Student: The target is a DUF433 domain-containing protein from an unclassified Pseudanabaena.

Target sequence: MTAIQEKSDIIRTERGLTINGTRITLYDLMDYLHAGYPVKLIRNYFFYITDQQFNAAITYIENHRKEVESEYQLVLLESDANRHYWEEINKEKFAQLTKHSPKPENRKAWEKLQVWKARLATEA

Starting minibinder: SKQEAVLDAFFKLLERLIEEHPPLKKRIRRFLIYAFDYLEYVLVFGGDDDESDDERFIRLIFAIADDLEREFGKEGMVSAVREAEDAQ

The predicted pose of the binder on its target:
């Protein structure tokens, strides 16, 4: 154990429960846990933080699972609701897009973008 | 063109990111749907009076890359896109 640590390894920020000194939230780790990844494998995806930082996050989740899970679901719902709101506001603009071609100088970039949009749609 | 080169670099990184980090795909997908709709809007209607279409489009790609780095703890995307831009 390192000598005296004056602050918690897990802090609450405007993004929620966060690994102190990083931008990594516990909800980022919950994505992996919900996908069924073993903790040992998850560690490899967060190679750029220390073992102390990673283990503190995993331990916090294990000891406070109900709290973290509830917040994770709220984060997902809020993110989805915000995206849906923007999607609804932009429906008329998107109808206009289907009636208009891209500017000629932008056609090649536009075509590449359409390929990716189709790929994103099929992976729902 | 510079617009295309930046976009190609971004898509290459995005494909690698999705392939190498499967659990983040769901959250990246949600973000990208909105962002790509805005990119398309610029390609159809253009940018603001203060920027060319190329400048606006490229700046949006950098903003998307920056958001990916910040929101999901991924590094190197902005620098890789900048290298592709500078190569033009």
């Amino acid at each position: 154990m390192t000598a005296i640590q004056e602050k918690s390894d897990i802090i609450r920020t405007e993004r929620g429960l966060t690994i102190n000194g990083t931008r990594i939230t516990l909800y980022d780790l919950m994505d992996y846990l919900h996908a069924g990844y073993p903790v040992k494998l998850i560690r490899n995806y967060f190679f750029y933080i220390t073992d102390q930082q990673f283990n503190a996050a995993i331990t916090y989740i294990e000891n406070h699972r109900k709290e973290v899970e509830s917040e994770y679901q709220l984060v997902l719902l809020e993110s989805d609701a915000n995206r849906h709101y923007w999607e609804e506001i932009n429906k008329e603009k998107f109808a206009q897009l289907t009636k208009h071609s891209p500017k000629p100088e932008n056609r090649k970039a536009w075509e590449k973008l359409q390929v990716w949009k189709a790929r994103l749609a099929t992976e729902a | 063109s510079k617009q295309e080169a930046v976009l190609d670099a971004f898509f290459k990184l995005l494909e690698r990111l999705i392939e190498e980090h499967p659990p983040l795909k769901k959250r990246i997908r949600r973000f990208l749907i909105y962002a790509f709709d805005y990119l398309e809007y610029v390609l159809v209607f253009g940018g603001d009076d203060d920027e060319s279409d190329d400048e606006r489009f490229i700046r949006l790609i950098f903003a998307i890359a920056d958001d990916l780095e910040r929101e999901f703890g991924k590094e190197g995307m902005v620098s890789a896109v900048r290298e592709a831009e500078d190569a033009q």

Tutor: Every structure and outcome here is computed, with no lab measurement behind it.

Student: I18W/R27E/Y41L: good idea or bad idea for binding?

Tutor: Bad idea; predicted binding drops. Binder Glu27 loses arginine's salt bridge to target Asp31, plausibly because both are now acidic. Trp18 shifts from target Trp116 to Leu120, and Leu41 from target Lys93 to Leu97, so the blame may be shared.

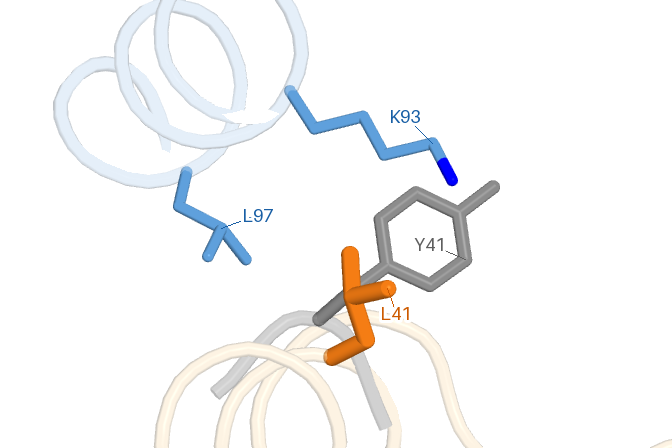
Y41L beside target Lys93 and Leu97, with the old side chain gray, the new one orange and target residues blue. Throughout, dashed lines are the polar contacts of just the one model drawn; the discussion ignores those that don't recur across predictions.

Student: Is P23Q/D37G/L43V a gain-of-affinity combination?

Tutor: No, it reduces predicted affinity. Gln23 gives up proline's packing against target Asp31, Tyr32, Ala35 and Tyr37. Gly37 cannot keep the salt bridge to target Lys117, and the shorter Val43 loses target Ala109.

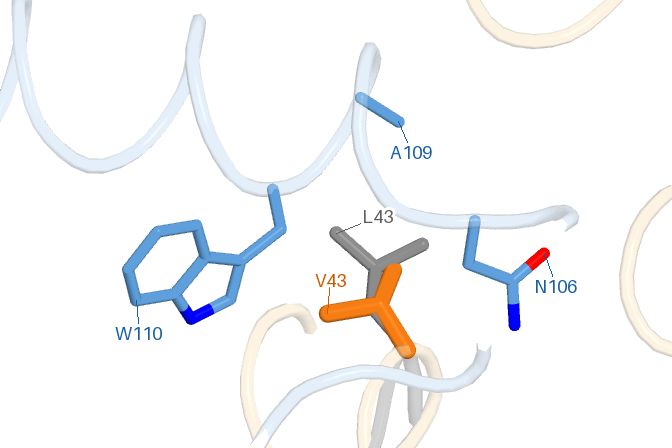
L43V with target Asn106, Ala109 and Trp110, the old binder overlaid on the new pose.

Student: Describe the binding consequence of E4N/L14M/R70G.

Tutor: None, as modelled. Asn4 replaces a salt bridge to target Lys112 with a hydrogen bond, Met14 keeps leucine's contact with target Trp116, and Gly70 adds a backbone hydrogen bond to target Arg15.

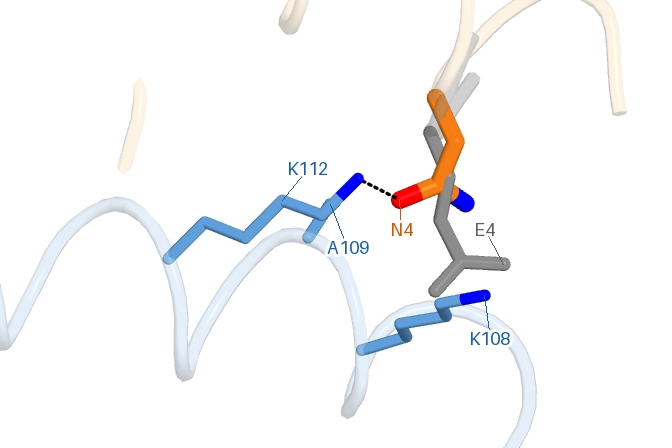
E4N with target Lys108, Ala109 and Lys112.

Student: Relative to the parent sequence, would H21N/Y34F/F45G raise or lower binding?

Tutor: Lower it, the prediction says. Gly45 loses the ring that lay against target Gln96, Leu97 and His100. Yet Asn21 gains a hydrogen bond to target Tyr32, and Phe34 adds target Arg83 and Glu87 to its Trp86 contact. More contacts need not help.

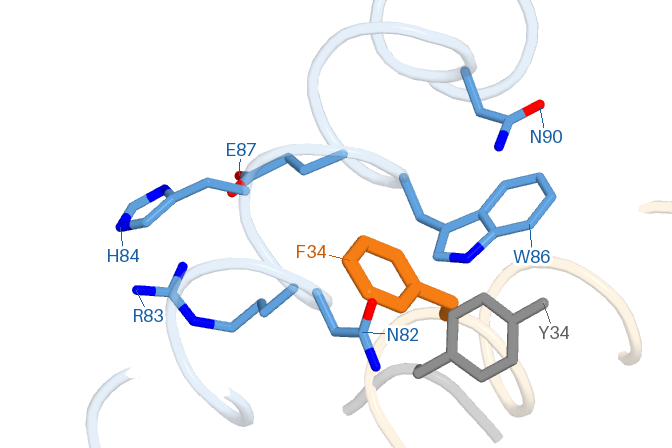
Y34F with target Arg83, Trp86 and Glu87.

Student: Is L24M/M77F something I'd regret ordering?

Tutor: Not really; predicted binding is about unchanged. Met24 rests on target Asp28, where leucine only grazed Asp31. Position 77 has no lasting target contact either way.

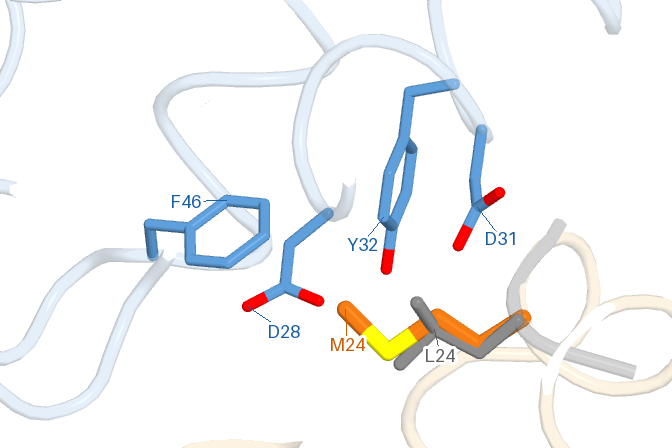
L24M with target Asp28 and Asp31.

Student: P23A/L39Q: good idea or bad?

Tutor: Bad; predicted binding falls sharply, and no reliable pose emerges. In the parent sequence, Pro23 sits against the target's Tyr32 patch and Leu39 against target Leu113. Shrinking one and making the other polar may weaken separate hydrophobic footholds together.

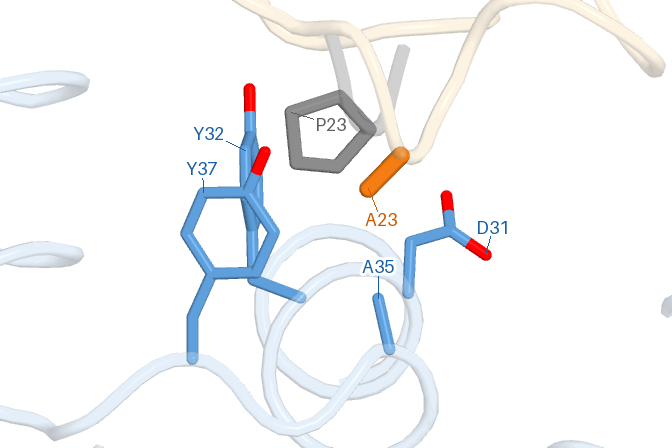
P23A with target Asp31, Tyr32, Ala35 and Tyr37.

Student: Does R29Q/L39N gain affinity?

Tutor: No, predicted affinity falls. Gln29 loses arginine's hydrogen bond to the backbone of target Leu120, and Asn39 hardly reaches target Leu113. Both polar replacements of binder Leu39 accompany losses, suggesting it should stay hydrophobic, though neither came alone.

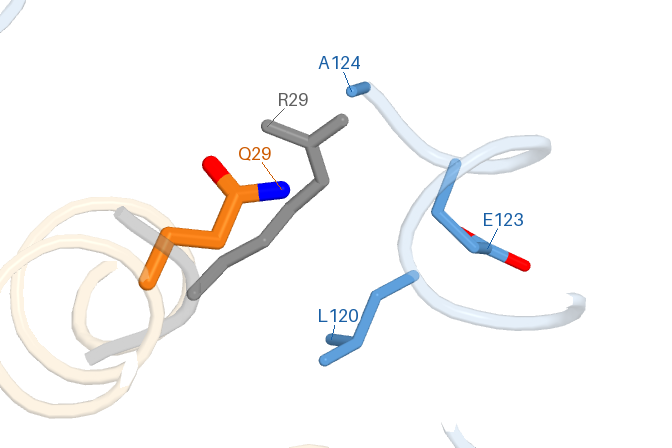
R29Q with target Leu120, Glu123 and Ala124.

Student: A verdict on L14Y/P23Y?

Tutor: Neutral, by prediction. Tyr14 keeps target Trp116 and adds Leu120. Tyr23 keeps target Tyr32 and trades proline's other partners for Ile24, Tyr45 and Phe46. Binder Phe11 and Ile18 lose packing, perhaps cancelling any gain.

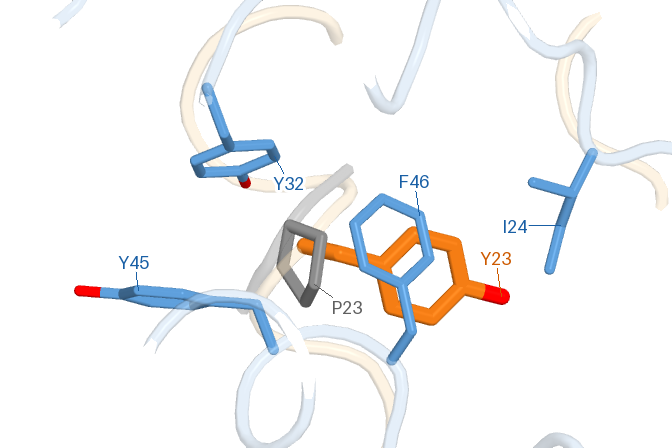
P23Y with target Ile24, Tyr32, Tyr45 and Phe46, the old binder overlaid on the new pose.

Student: Would L43Y/K74D raise or lower binding?

Tutor: Lower it greatly, as modelled, leaving no trustworthy pose. Binder Leu43 fits against target Asn106, Ala109 and Trp110, where tyrosine may be too bulky. Binder Lys74 has no stable target contact, making position 43 the likelier cause.

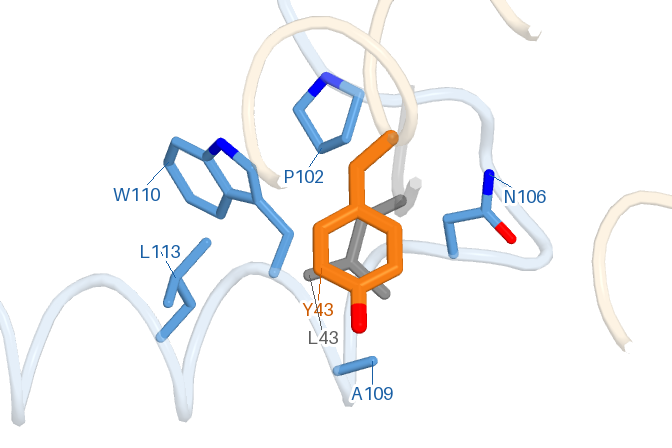
L43Y with target Asn106, Ala109 and Trp110.

Student: Would I regret ordering E15P/V42I?

Tutor: Not really; predicted binding stays similar. Pro15 loses the salt bridge to target Arg119 but still meets Trp116, although proline usually strains a helix. Ile42, like valine, only brushes target Asn106.

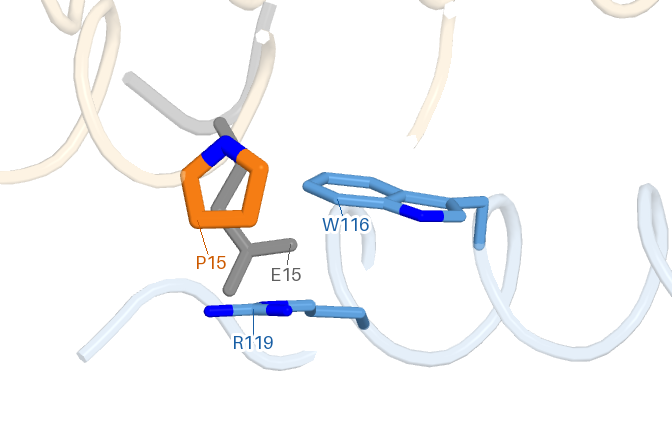
E15P with target Trp116 and Arg119.

Student: E40R/F45G: good idea or bad?

Tutor: Neither; predicted binding holds steady. Arg40 still meets target Trp110 and Gln114, but puts positive charge beside Lys117, glutamate's salt-bridge partner. Gly45 again sheds its packing. The contacts don't explain this tolerance, which cautions against blaming F45G alone earlier.

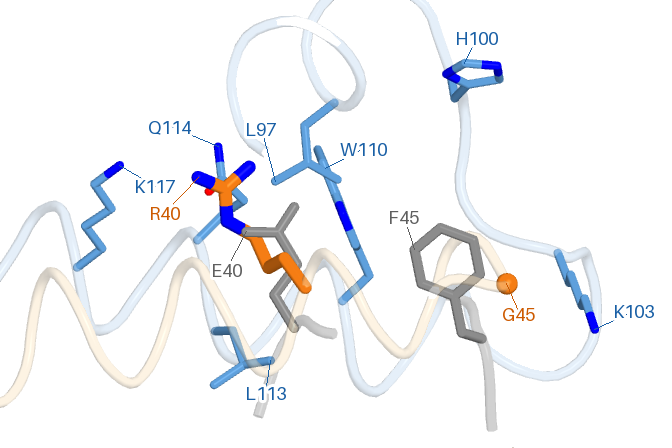
E40R/F45G with target Leu97, His100, Trp110, Gln114 and Lys117.

Student: Is P23L/Y41D a gain in affinity?

Tutor: No, predicted affinity is about the same. Leu23 retains target Asp31 and Tyr32, while Asp41 moves from target Lys93 to Phe94. Leucine, like tyrosine, may offer enough nonpolar surface to replace binder Pro23.

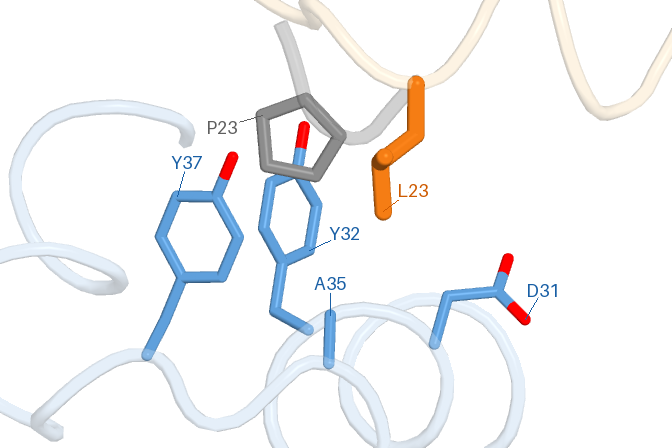
P23L with target Asp31, Tyr32, Ala35 and Tyr37.

Student: R30E/G46Y/E71Q?

Tutor: Decline, by prediction. Glu30 removes a like-charge pairing with target Arg83, but also loses arginine's packing there. Tyr46 makes a backbone hydrogen bond to target Lys103, and Gln71 skims target Arg15. The contacts give no clear cause.

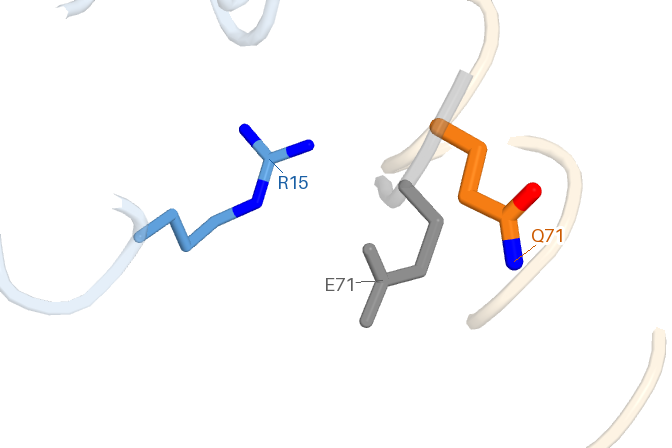
E71Q with target Arg15.

Student: Would R29Y/F31Y/Y34I raise or lower binding?

Tutor: Raise it, the prediction says, so this becomes the parent sequence. Tyr29 lies against target Trp116, Leu120, Glu123 and Ala124 and hydrogen-bonds to Arg119 and Glu123; a ring with a polar tip plausibly suits that mixed surface. Ile34 trades target Trp86 for Glu87, Tyr31 makes no lasting contact, and binder Tyr38 now reaches target Asn90 and Phe94. No single change can claim the credit.

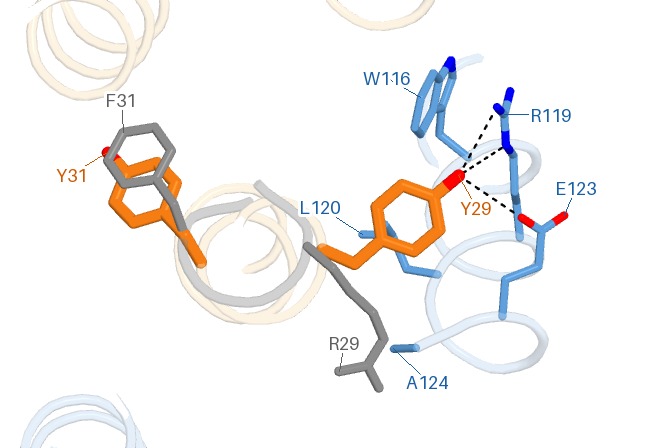
R29Y/F31Y with target Trp116, Arg119, Leu120, Glu123 and Ala124.

Student: Would I regret ordering D49N/G73S?

Tutor: Not really; predicted binding barely moves, so neither change is kept. Ser73, in a binder loop, gains hydrogen bonds to target Arg15, Asp28 and the Arg23 backbone, which glycine lacked. Position 49 stays off the target. The contacts don't explain the absent gain.

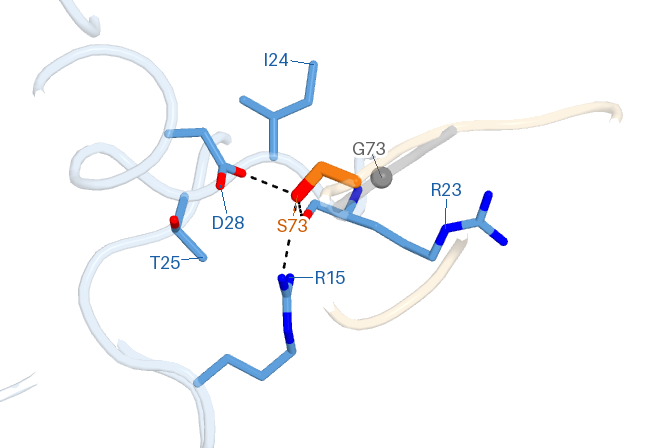
G73S with target Arg15, Arg23 and Asp28.

Student: H21K/I33K: good idea or bad?

Tutor: Good idea; predicted affinity rises, and both join the parent sequence. Lys21 loses the hydrogen bond histidine now makes to target Tyr32, while Lys33 meets target Leu120 as isoleucine did. The benefit may be indirect: binder Glu20's backbone bonds to target Tyr32, and binder Arg30 gains a salt bridge to target Glu87.

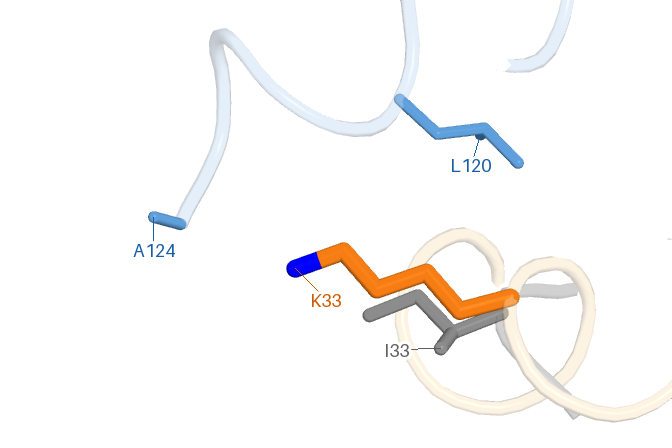
I33K with target Leu120 and Ala124.

Student: Does L24A/G73S gain affinity?

Tutor: Yes, predicted affinity improves, and both are carried forward. Ala24 largely withdraws from target Asp31, Ser73 again bonds to target Arg15, Asp28 and Arg23, and binder Glu69 gains a salt bridge to that Arg23. Since G73S brought no gain with D49N, any benefit seems to depend on its companions.

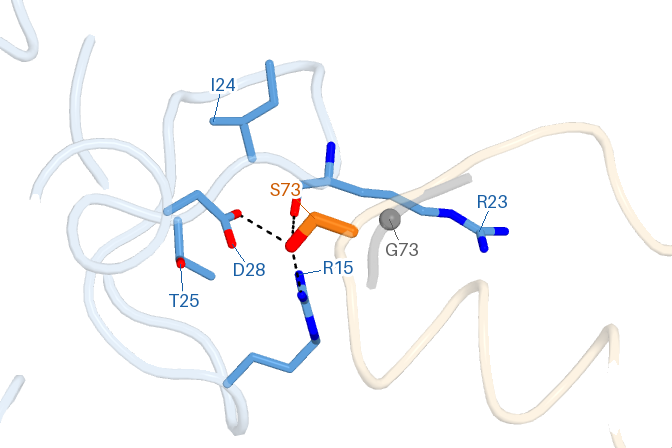
G73S with target Arg15, Arg23 and Asp28.

Student: A verdict on Y41V/L43V?

Tutor: Decline, as modelled. Val41 keeps tyrosine's current partners, target Lys93, Phe94 and Leu97, though with less bulk. Val43 retains its backbone hydrogen bonds but again loses target Ala109, so valine may underfill that site. Binder Arg30's salt bridge to target Glu87 also disappears.

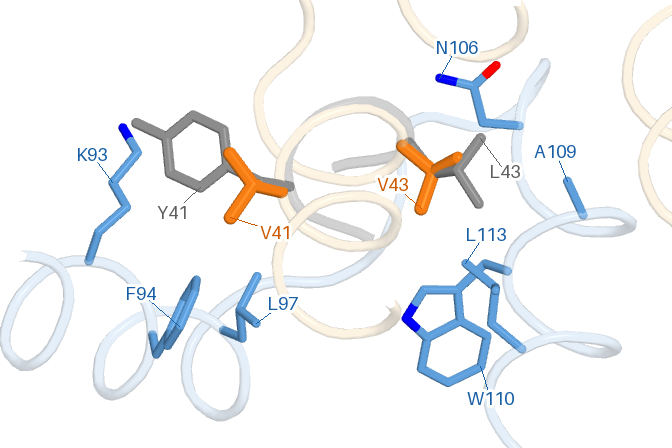
Y41V/L43V with target Lys93, Phe94, Leu97, Ala109 and Trp110.

Student: Which design comes out best overall?

Tutor: The one carrying H21K/L24A/R29Y/F31Y/I33K/Y34I/G73S, with a confidently modelled interface and predicted binding far better than at the start.

Final sequence: SKQEAVLDAFFKLLERLIEEKPPAKKRIYRYLKIAFDYLEYVLVFGGDDDESDDERFIRLIFAIADDLEREFSKEGMVSAVREAEDAQ

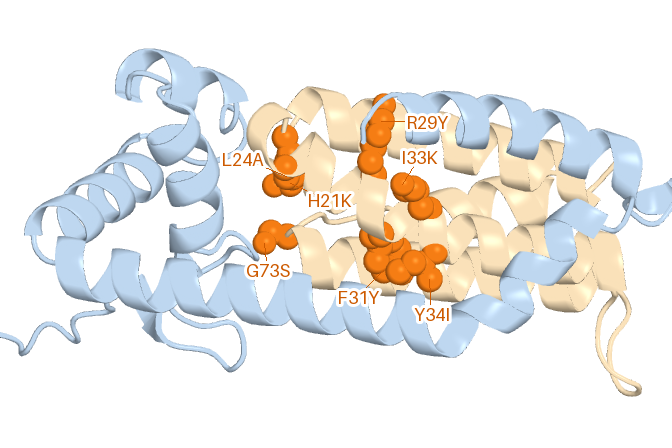
The final complex, with the target pale blue, the binder pale orange and side chains that differ from the start as orange spheres.

Student: What does this target want from a binder?

Tutor: The predictions favor hydrophobic cover along the target's Ala109, Leu113, Trp116 and Leu120, supplied by binder Leu7, Phe11, Leu14, Leu32, Phe36, Leu39 and Leu43. Position 43 seems to need leucine's size, and position 23 proline or a larger hydrophobic side chain against target Tyr32.

Around that core, they favor designs with binder Tyr29 by target Arg119 and Glu123, Ser73 by target Arg15 and Asp28, and complementary charges: binder Arg27 with target Asp31, Arg30 with target Asp80 and Glu87, and Asp37 with target Lys117. Binder Glu15, Glu40 and Phe45 also make contacts but appear replaceable in some combinations.

They disfavor designs with polar residues at binder position 39, valine or tyrosine at 43, alanine or glutamine at 23, or glutamate at 27 or 30. Every trial combines changes, so these preferences remain inferences.